# Side-chain swaps in a minibinder against uroporphyrin-III C-methyltransferase

The starting design was a 94-residue helical minibinder that could not be placed with confidence on its target, a bacterial protein annotated as uroporphyrin-III C-methyltransferase. All structures and effects reported here were computed rather than measured, with each outcome resting on how a structure prediction model scored the interface.

Target sequence: MVYVKRVYETADPGDGERFLVERLWPRGIAKKELVMTAWIKEAAPSSELRRWFGHDPARWDEFRRRYFAELDRRPQVLQPILEAARRGSITLLYSARDTEHNSAVALAEYLSGHPSRTTEPVEHSQPGNGR

Starting design: SKEEHEAEAQRLAFRIYKLAKERGDLRELERLIRRLHYHVEMAELAYLLAEFFKDLRAALRKGNYDKLKKVAEQVLRAYGIDDPDKYFKEKYGL

Structure prediction before any mutation:
């Protein structure tokens, strides 16, 4: 189960492990005030992609496609999140005002396409290509 | 590299914080803010930090040291540094 929640909302035990996936720390909340497992800034959309998106809902479908492509090229950045998702529910934290068209929602969708429900450890297989 | 620019931006934000806290030379503060902006642009983070630069420049024009210090702290917090004095002392001996 992958949930999304704004950083300004109260933490709930049902959130599970909590991950902030933002390039920069959200304004208006101190690091010591935010209950979180980890800040995974490397999994955030690239600066170029975020600038292009500009929080424009008309660009949402293309933003999702480009962001998923970025994640496909750097799967290692998701390892802590995938490992936590195998253990139980997780929550992706975001700061955007738009609760429907933000990078946390896109990442939650991406993770639903990469289920971490394998009960056995995945061996490090040789990729068909290099990175 | 972007990482080197980010590190320099963090150091410059701390220098602004310290100098503002000491009510230092406003011309030096101006130079530090311009250097911070350059490195933030080179790291491609200017669009995320734009409001902080507006606040820094407004505070500089008014000679408002308390606001300069506060906004510099907010920039450092954006990089994940909540306690700048502790962080820079531990990392750089400053």
């Amino acid at each position: 189960m992958v949930y999304v929640k704004r950083v300004y909302e109260t933490a709930d035990p049902g959130d599970g492990e909590r991950f902030l996936v933002e390039r920069l720390w959200p304004r208006g909340i101190a690091k010591k005030e935010l209950v979180m497992t980890a800040w995974i800034k490397e999994a955030a959309p690239s600066s170029e992609l975020r600038r292009w998106f500009g929080h424009d809902p008309a660009r949402w479908d293309e933003f999702r496609r480009r962001y998923f492509a970025e994640l496909d090229r750097r799967p290692q950045v998701l390892q802590p999140i995938l490992e936590a998702a195998r253990r139980g529910s997780i929550t992706l934290l975001y700061s955007a005002r738009d609760t429907e068209h933000n990078s946390a929602v896109a990442l939650a969708e991406y993770l639903s396409g990469h289920p971490s429900r394998t009960t056995e450890p995945v061996e490090h297989s040789q990729p068909g290509n290099g990175r | 590299s972007k990482e080197e620019h980010e590190a320099e931006a963090q150091r410059l934000a701390f220098r602004i914080y310290k100098l503002a806290k000491e009510r230092g030379d406003l011309r030096e503060l101006e130079r530090l803010i311009r250097r911070l902006h350059y490195h933030v642009e080179m790291a491609e983070l200017a669009y995320l930090l734009a409001e902080f630069f507006k606040d820094l420049r407004a505070a500089l024009r008014k000679g408002n040291y308390d606001k300069l210090k506060k906004v510099a702290e907010q920039v450092l917090r954006a990089y994940g540094i909540d306690d700048p004095d502790k962080y820079f002392k531990e990392k750089y001996g400053l």

Each mutant was made from the best design so far, termed the incumbent, and compared with it. All swaps were in the binder.

## Mutant 1: F52Y

F52Y, in helix 3, scored above the starting design and became the incumbent. The tyrosine lay against target R27, an arrangement in which an aromatic ring can interact favorably with arginine's flat, charged end. Without a reliable starting pose for comparison, the contribution of the added hydroxyl remained unclear.

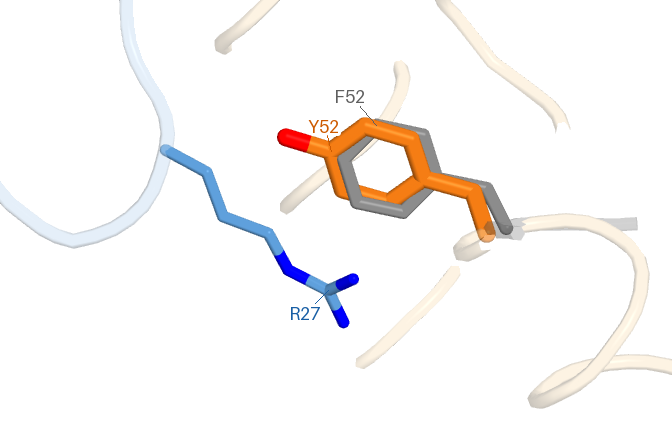
The F52Y swap beside target R27, with the old side chain in gray, the new one in orange and the target in blue. Only one of the repeated predictions is pictured each time, with dashes for its possible hydrogen bonds; only those that persist from model to model count as bonds in the text.

## Mutant 2: Q74E

Q74E, in helix 4, scored far above the incumbent. Glutamine had only grazed target R27, whereas glutamate rested against it and formed a salt bridge. The two side chains are nearly the same size, so the negative charge was the likely source of the gain. Q74E was carried forward with F52Y.

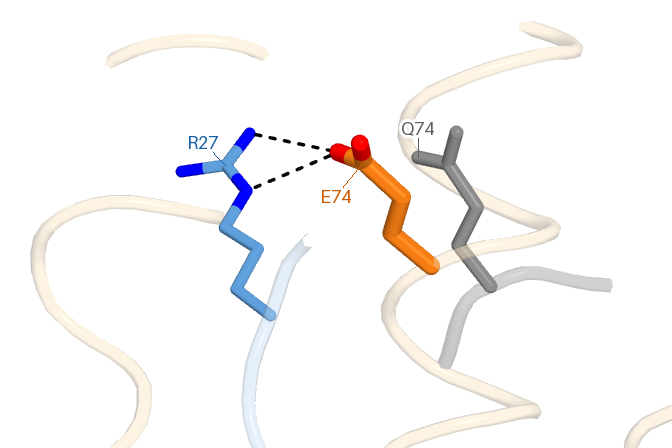
The Q74E swap with target R27.

## Mutant 3: E51L and E74F

Combining E51L in helix 3 with E74F in helix 4 put the score far below the incumbent's. Binder E51 had brushed target R27 and binder E74 had paired with its charge, but the mutant had no dependable pose. Removing both acids near this arginine was a plausible cause, although their effects could not be separated.

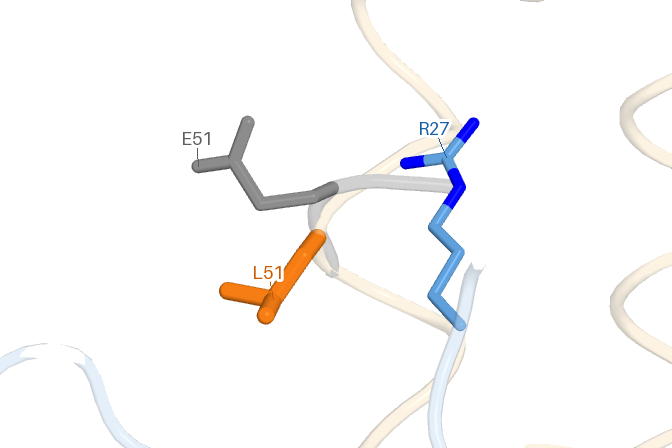
The E51L swap near target R27, with the mutant overlaid on the incumbent's pose.

## Mutant 4: L48V

With L48V in helix 3, the design scored far below the incumbent. Leucine had contacted target R23, L24 and R50, of which valine kept only L24. Binder L45 settled against target L24, while the backbone of binder E44 lost its hydrogen bond to target S47. Valine was probably too short to span the surface that leucine covered.

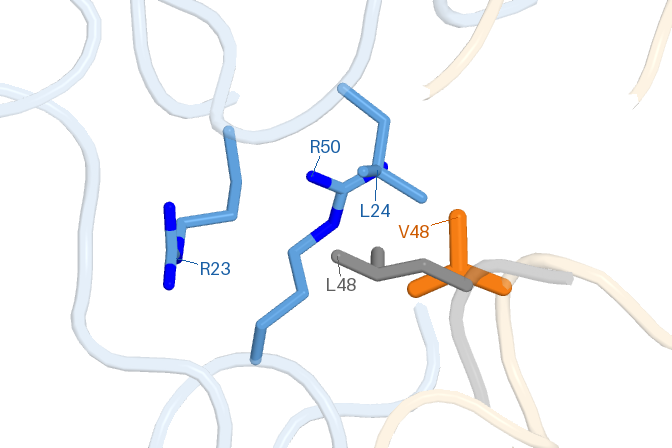
The L48V swap among target R23, L24 and R50.

## Mutant 5: A78W

The helix 4 swap A78W scored far below the incumbent. Alanine had shared a main-chain hydrogen bond with the backbone of target W25, and with tryptophan the binder could no longer be placed reliably. Such a bond draws the chains close together, which probably left no room for an indole ring.

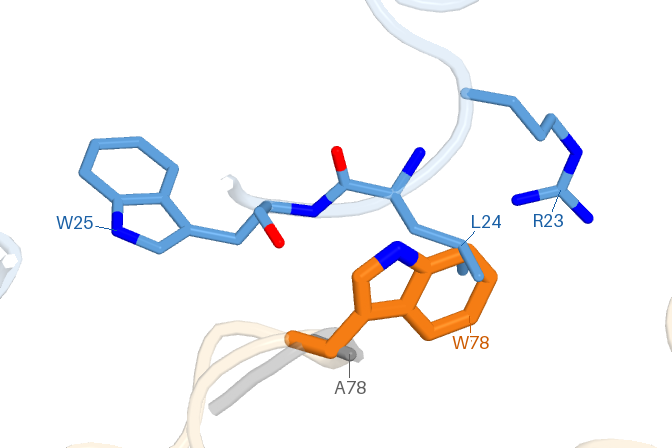
The A78W swap overlaid on the incumbent's pose, with target R23, L24 and W25.

## Mutant 6: H37L and L76F

H37L in helix 2 and L76F in helix 4 together scored far below the incumbent. Neither position touched the target consistently before or after, although binder D82 stopped resting against target K31. The contacts did little to explain so large a drop, and an indirect effect on the binder's fold was possible.

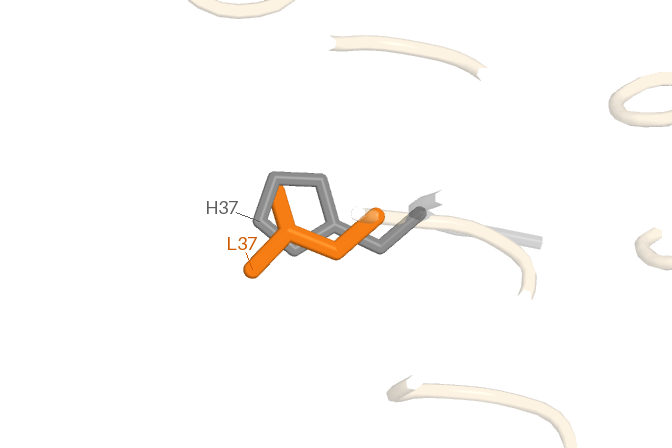
The H37L swap, with no target residue near enough to be drawn.

## Mutant 7: A78I

A78I left the score far below that of the incumbent. Where alanine had bonded to the backbone of target W25, isoleucine gave no trustworthy pose. It is smaller than tryptophan but branches next to the main chain, so it too may have crowded this close approach.

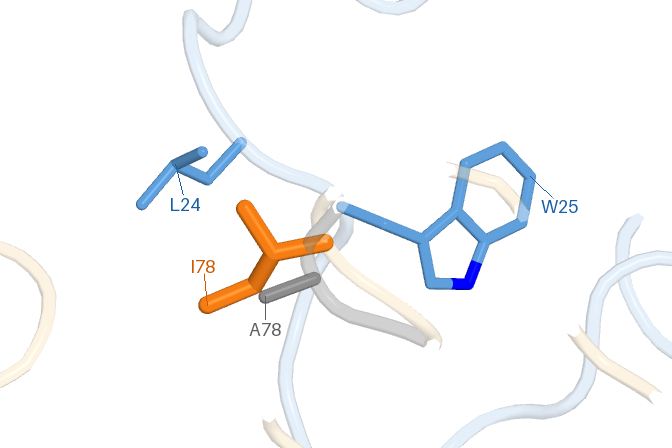
The A78I swap superposed on the incumbent's pose, with target L24 and W25.

## Mutant 8: E6M and A78R

The mutant carrying E6M in helix 1 and A78R in helix 4 scored far below the incumbent. Binder E6 had formed a salt bridge with target R23, and binder A78 had bonded to target W25. After the swaps, the pose was uncertain. The lost acid, the long positive side chain beside an arginine-bearing target loop, or both could have been responsible.

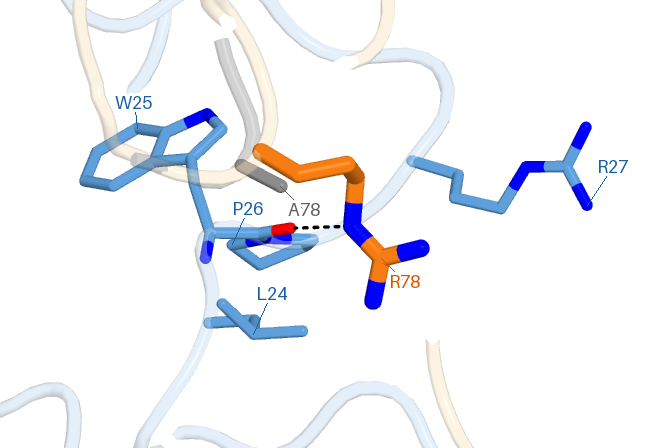
The A78R swap with target L24, W25, P26 and R27.

## Mutant 9: D55Y

D55Y, in helix 3, scored far below the incumbent. Aspartate had made a salt bridge with target R27, while tyrosine found no lasting contact. Binder E74 also lost both its packing and its salt bridge with that arginine, suggesting that the two acids had held it in place together.

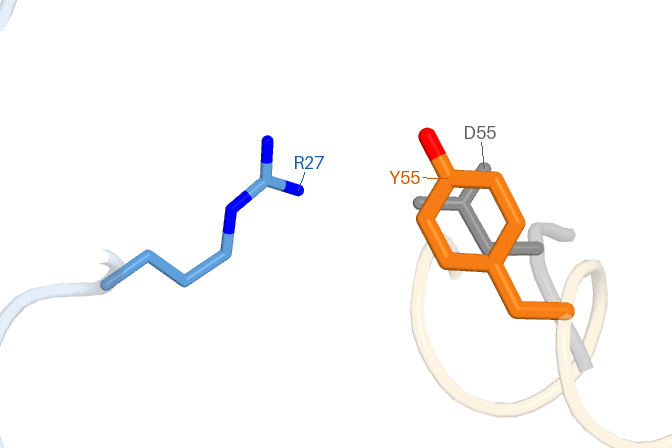
The D55Y swap with target R27.

## Mutant 10: Y47W and D82E

Y47W in helix 3, paired with D82E in the loop after helix 4, scored below the incumbent. Tyrosine had lain against target R50 and R51, whereas tryptophan met target G54 and H55. Binder E82 preserved the aspartate's contacts with target A30 and K31, including the hydrogen bond to the K31 backbone. The contacts thus pointed toward position 47, but neither swap was tested alone.

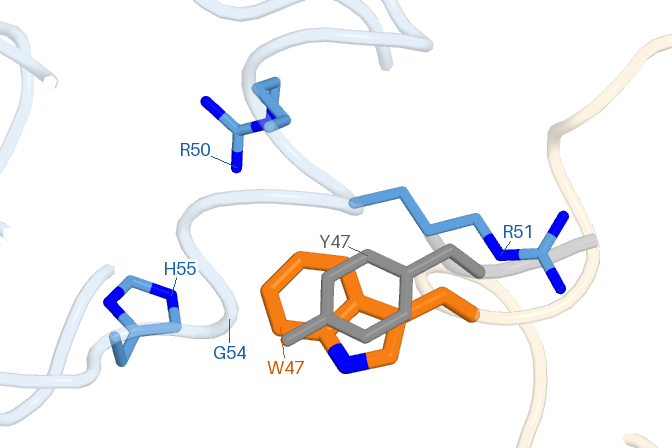
The Y47W swap with target R50, R51, G54 and H55.

## Mutant 11: E74N

E74N took the score far below the incumbent's. Glutamate's packing and salt bridge with target R27 gave way to an asparagine with no persistent contact. Binder D55 lost its own bridge to that arginine, and binder R77 came away from target W25. As with glutamine, a neutral amide seemed unable to stand in for the acid.

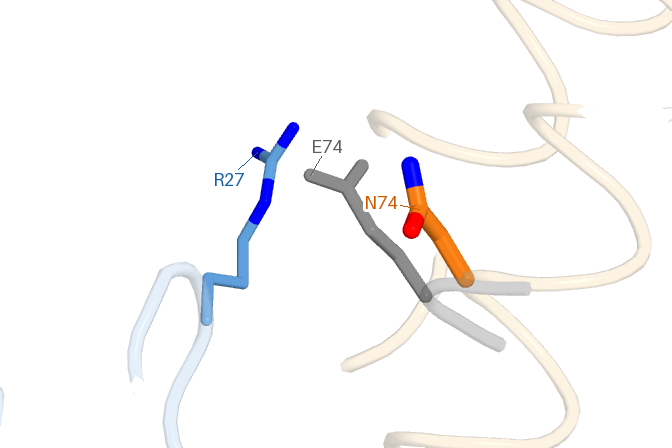
The E74N swap with target R27.

## Mutant 12: A78D

The A78D mutant scored far below the incumbent. No reliable pose remained to support the backbone bond between binder position 78 and target W25. Aromatic, branched, basic and acidic replacements had now fared alike, which implicated size more than charge.

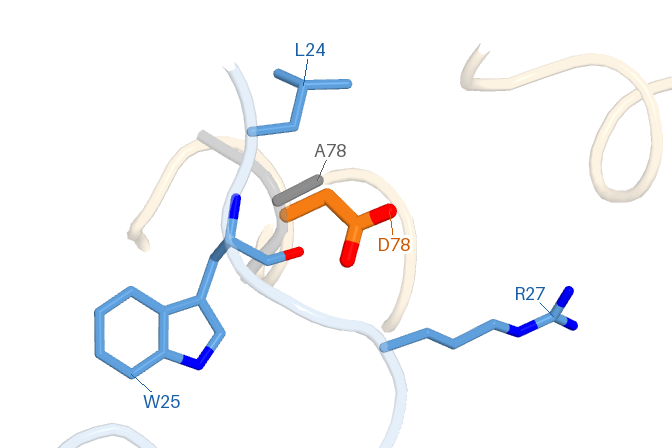
The A78D swap with target L24, W25 and R27.

## Mutant 13: G80I

G80I, in the loop after helix 4, scored far below the incumbent. Glycine had skimmed target K31 and W39, whereas isoleucine pressed against target W25 and W39. Binder Y47 gained packing and a hydrogen bond with target H55, but binder D82 lost its packing against target K31. The new contacts may have come at the cost of a loop shape that glycine adopts more easily.

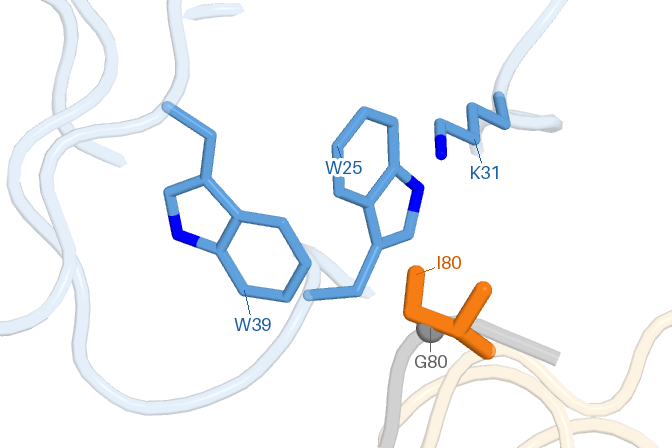
The G80I swap with target W25, K31 and W39.

## Mutant 14: E6W

With E6W, the score fell far below the incumbent's. The salt bridge to target R23 was replaced by a glancing contact, and binder Y79 no longer lay against target L24. A large ring apparently could not make up for the missing charge pair.

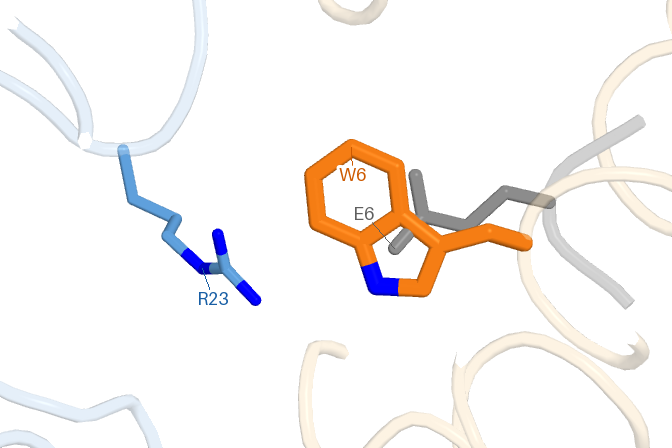
The E6W swap with target R23.

## Mutant 15: L45H

L45H, in helix 3, scored below the incumbent. Leucine had lightly touched target R23, L24 and S47, while histidine sat more firmly against L24 alone. The contacts offered no clear explanation, though a polar ring may have been a poorer neighbor for the target's leucine.

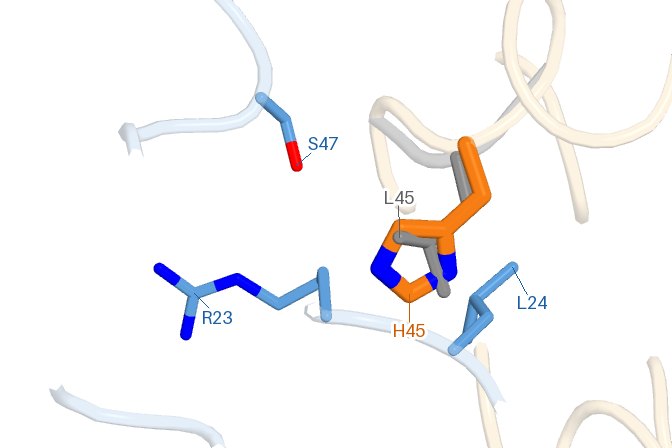
The L45H swap with target R23, L24 and S47.

## Mutant 16: D55W and R77Y

Together, D55W in helix 3 and R77Y in helix 4 scored far below the incumbent. Tryptophan lay against target R27 in place of the salt bridge, and binder E74 lost its packing there. Tyrosine kept the contact of binder R77 with target W25, reached target A30 and K31, and hydrogen-bonded to the K31 backbone. Given the D55Y result, losing the acid was the likelier cause, while the effect of R77Y alone remained unknown.

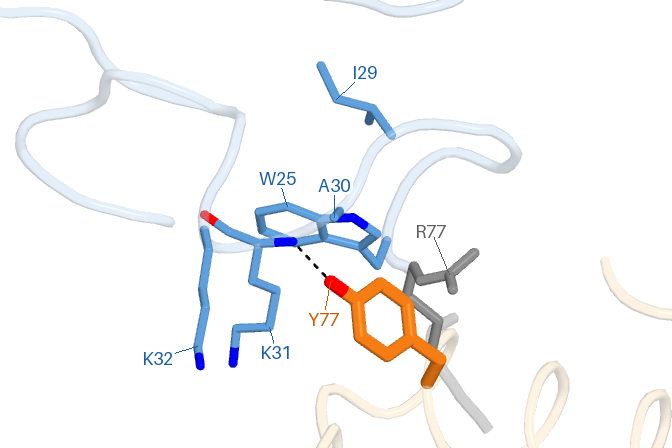
The R77Y swap with target W25, I29, A30, K31 and K32.

## Mutant 17: L49K

The helix 3 swap L49K scored far below the incumbent. Leucine had made a nonpolar contact with target L24, and the lysine mutant had no well-defined placement. A charged group was probably costly to accommodate in this hydrophobic patch.

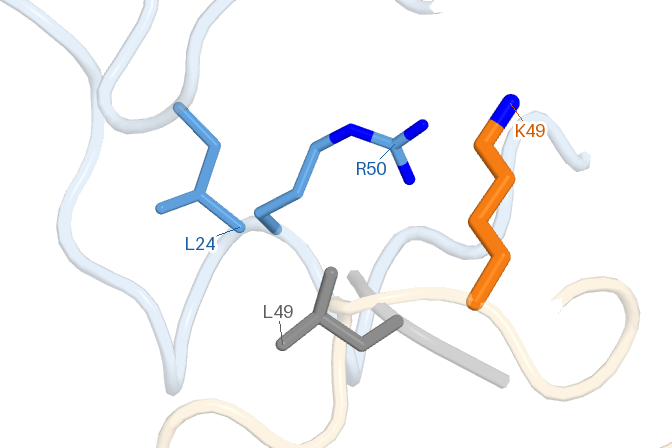
The L49K swap with target L24 and R50.

## Mutant 18: D82A

D82A gave a score below the incumbent's. Aspartate had rested against target A30 and K31 and hydrogen-bonded to the K31 backbone, whereas alanine only just reached K31. The decline was consistent with the loss of a polar anchor for the binder's loop.

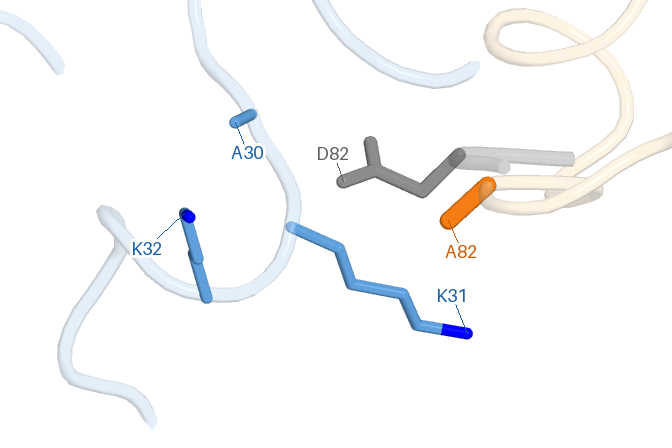
The D82A swap with target A30, K31 and K32.

## Mutant 19: Y47D and Y79L

Y47D in helix 3 and Y79L in helix 4 together scored far above the incumbent, and both were kept. Binder Y47 had lain against target R50 and R51, and aspartate formed a salt bridge with the former while staying against the latter. At binder position 79, leucine only grazed target L24, where tyrosine had made firm contact.

Binder E44 also rearranged. Its backbone hydrogen bond moved from target S47 to R50, its side chain bonded to S47, and it came to rest against target R51. Better charge pairing with this target helix was a plausible explanation, but neither swap could be credited alone.

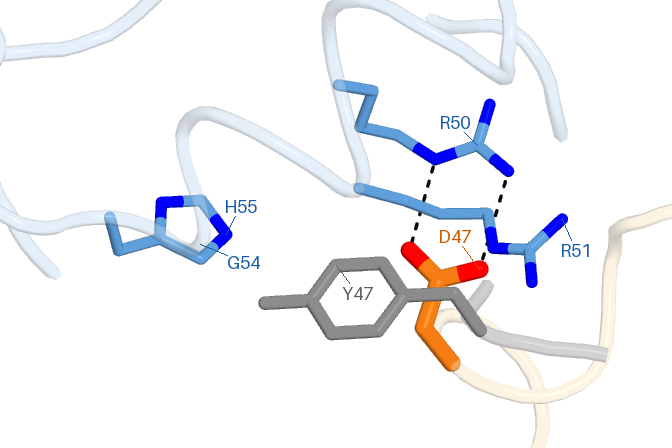
The Y47D swap with target R50, R51, G54 and H55.

## The design with Y47D, F52Y, Q74E and Y79L

Mutant 19 was the best of the series. It scored far above the starting design, and its interface was predicted with confidence.

Final sequence: SKEEHEAEAQRLAFRIYKLAKERGDLRELERLIRRLHYHVEMAELADLLAEYFKDLRAALRKGNYDKLKKVAEEVLRALGIDDPDKYFKEKYGL

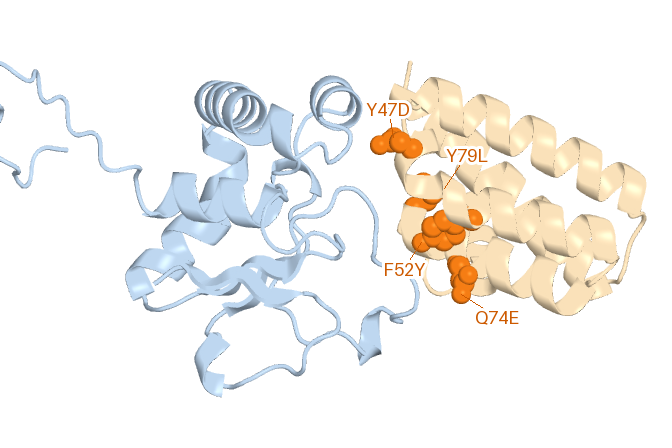
The whole final complex, with the target in pale blue, the binder in pale orange and the side chains changed by Y47D, F52Y, Q74E and Y79L as orange spheres.

## What the predictions favored

The predictions favored acidic side chains facing the target's arginines. The clearest case was target R27, which formed salt bridges with binder D55 and E74 while binder Y52 lay alongside. Binder E6 similarly paired with target R23. Binder D47 and E44 extended the pattern to target R50 and R51, although D47 was introduced only with L79, and E44 was never swapped.

Around target L24, the preferred side chains were the leucines at binder positions 45, 48 and 49. Alanine was favored at binder position 78, where the backbone bonded to target W25, next to the contacts of binder R77 with target W25 and A30. In the binder's following loop, the predictions favored glycine at position 80 and a hydrogen-bonding aspartate at position 82, both engaging target K31.

For predicted binding, the changes to avoid were removing the acids that bridged to target R23 and R27, putting shorter or polar side chains in the leucine patch, and enlarging binder A78 or G80. Extra contacts from bulky residues did not guarantee a higher score, and positions without target contact were not necessarily safe to change. The modelled interface was best served by matched charges around a nonpolar patch, with small residues where the chains came close.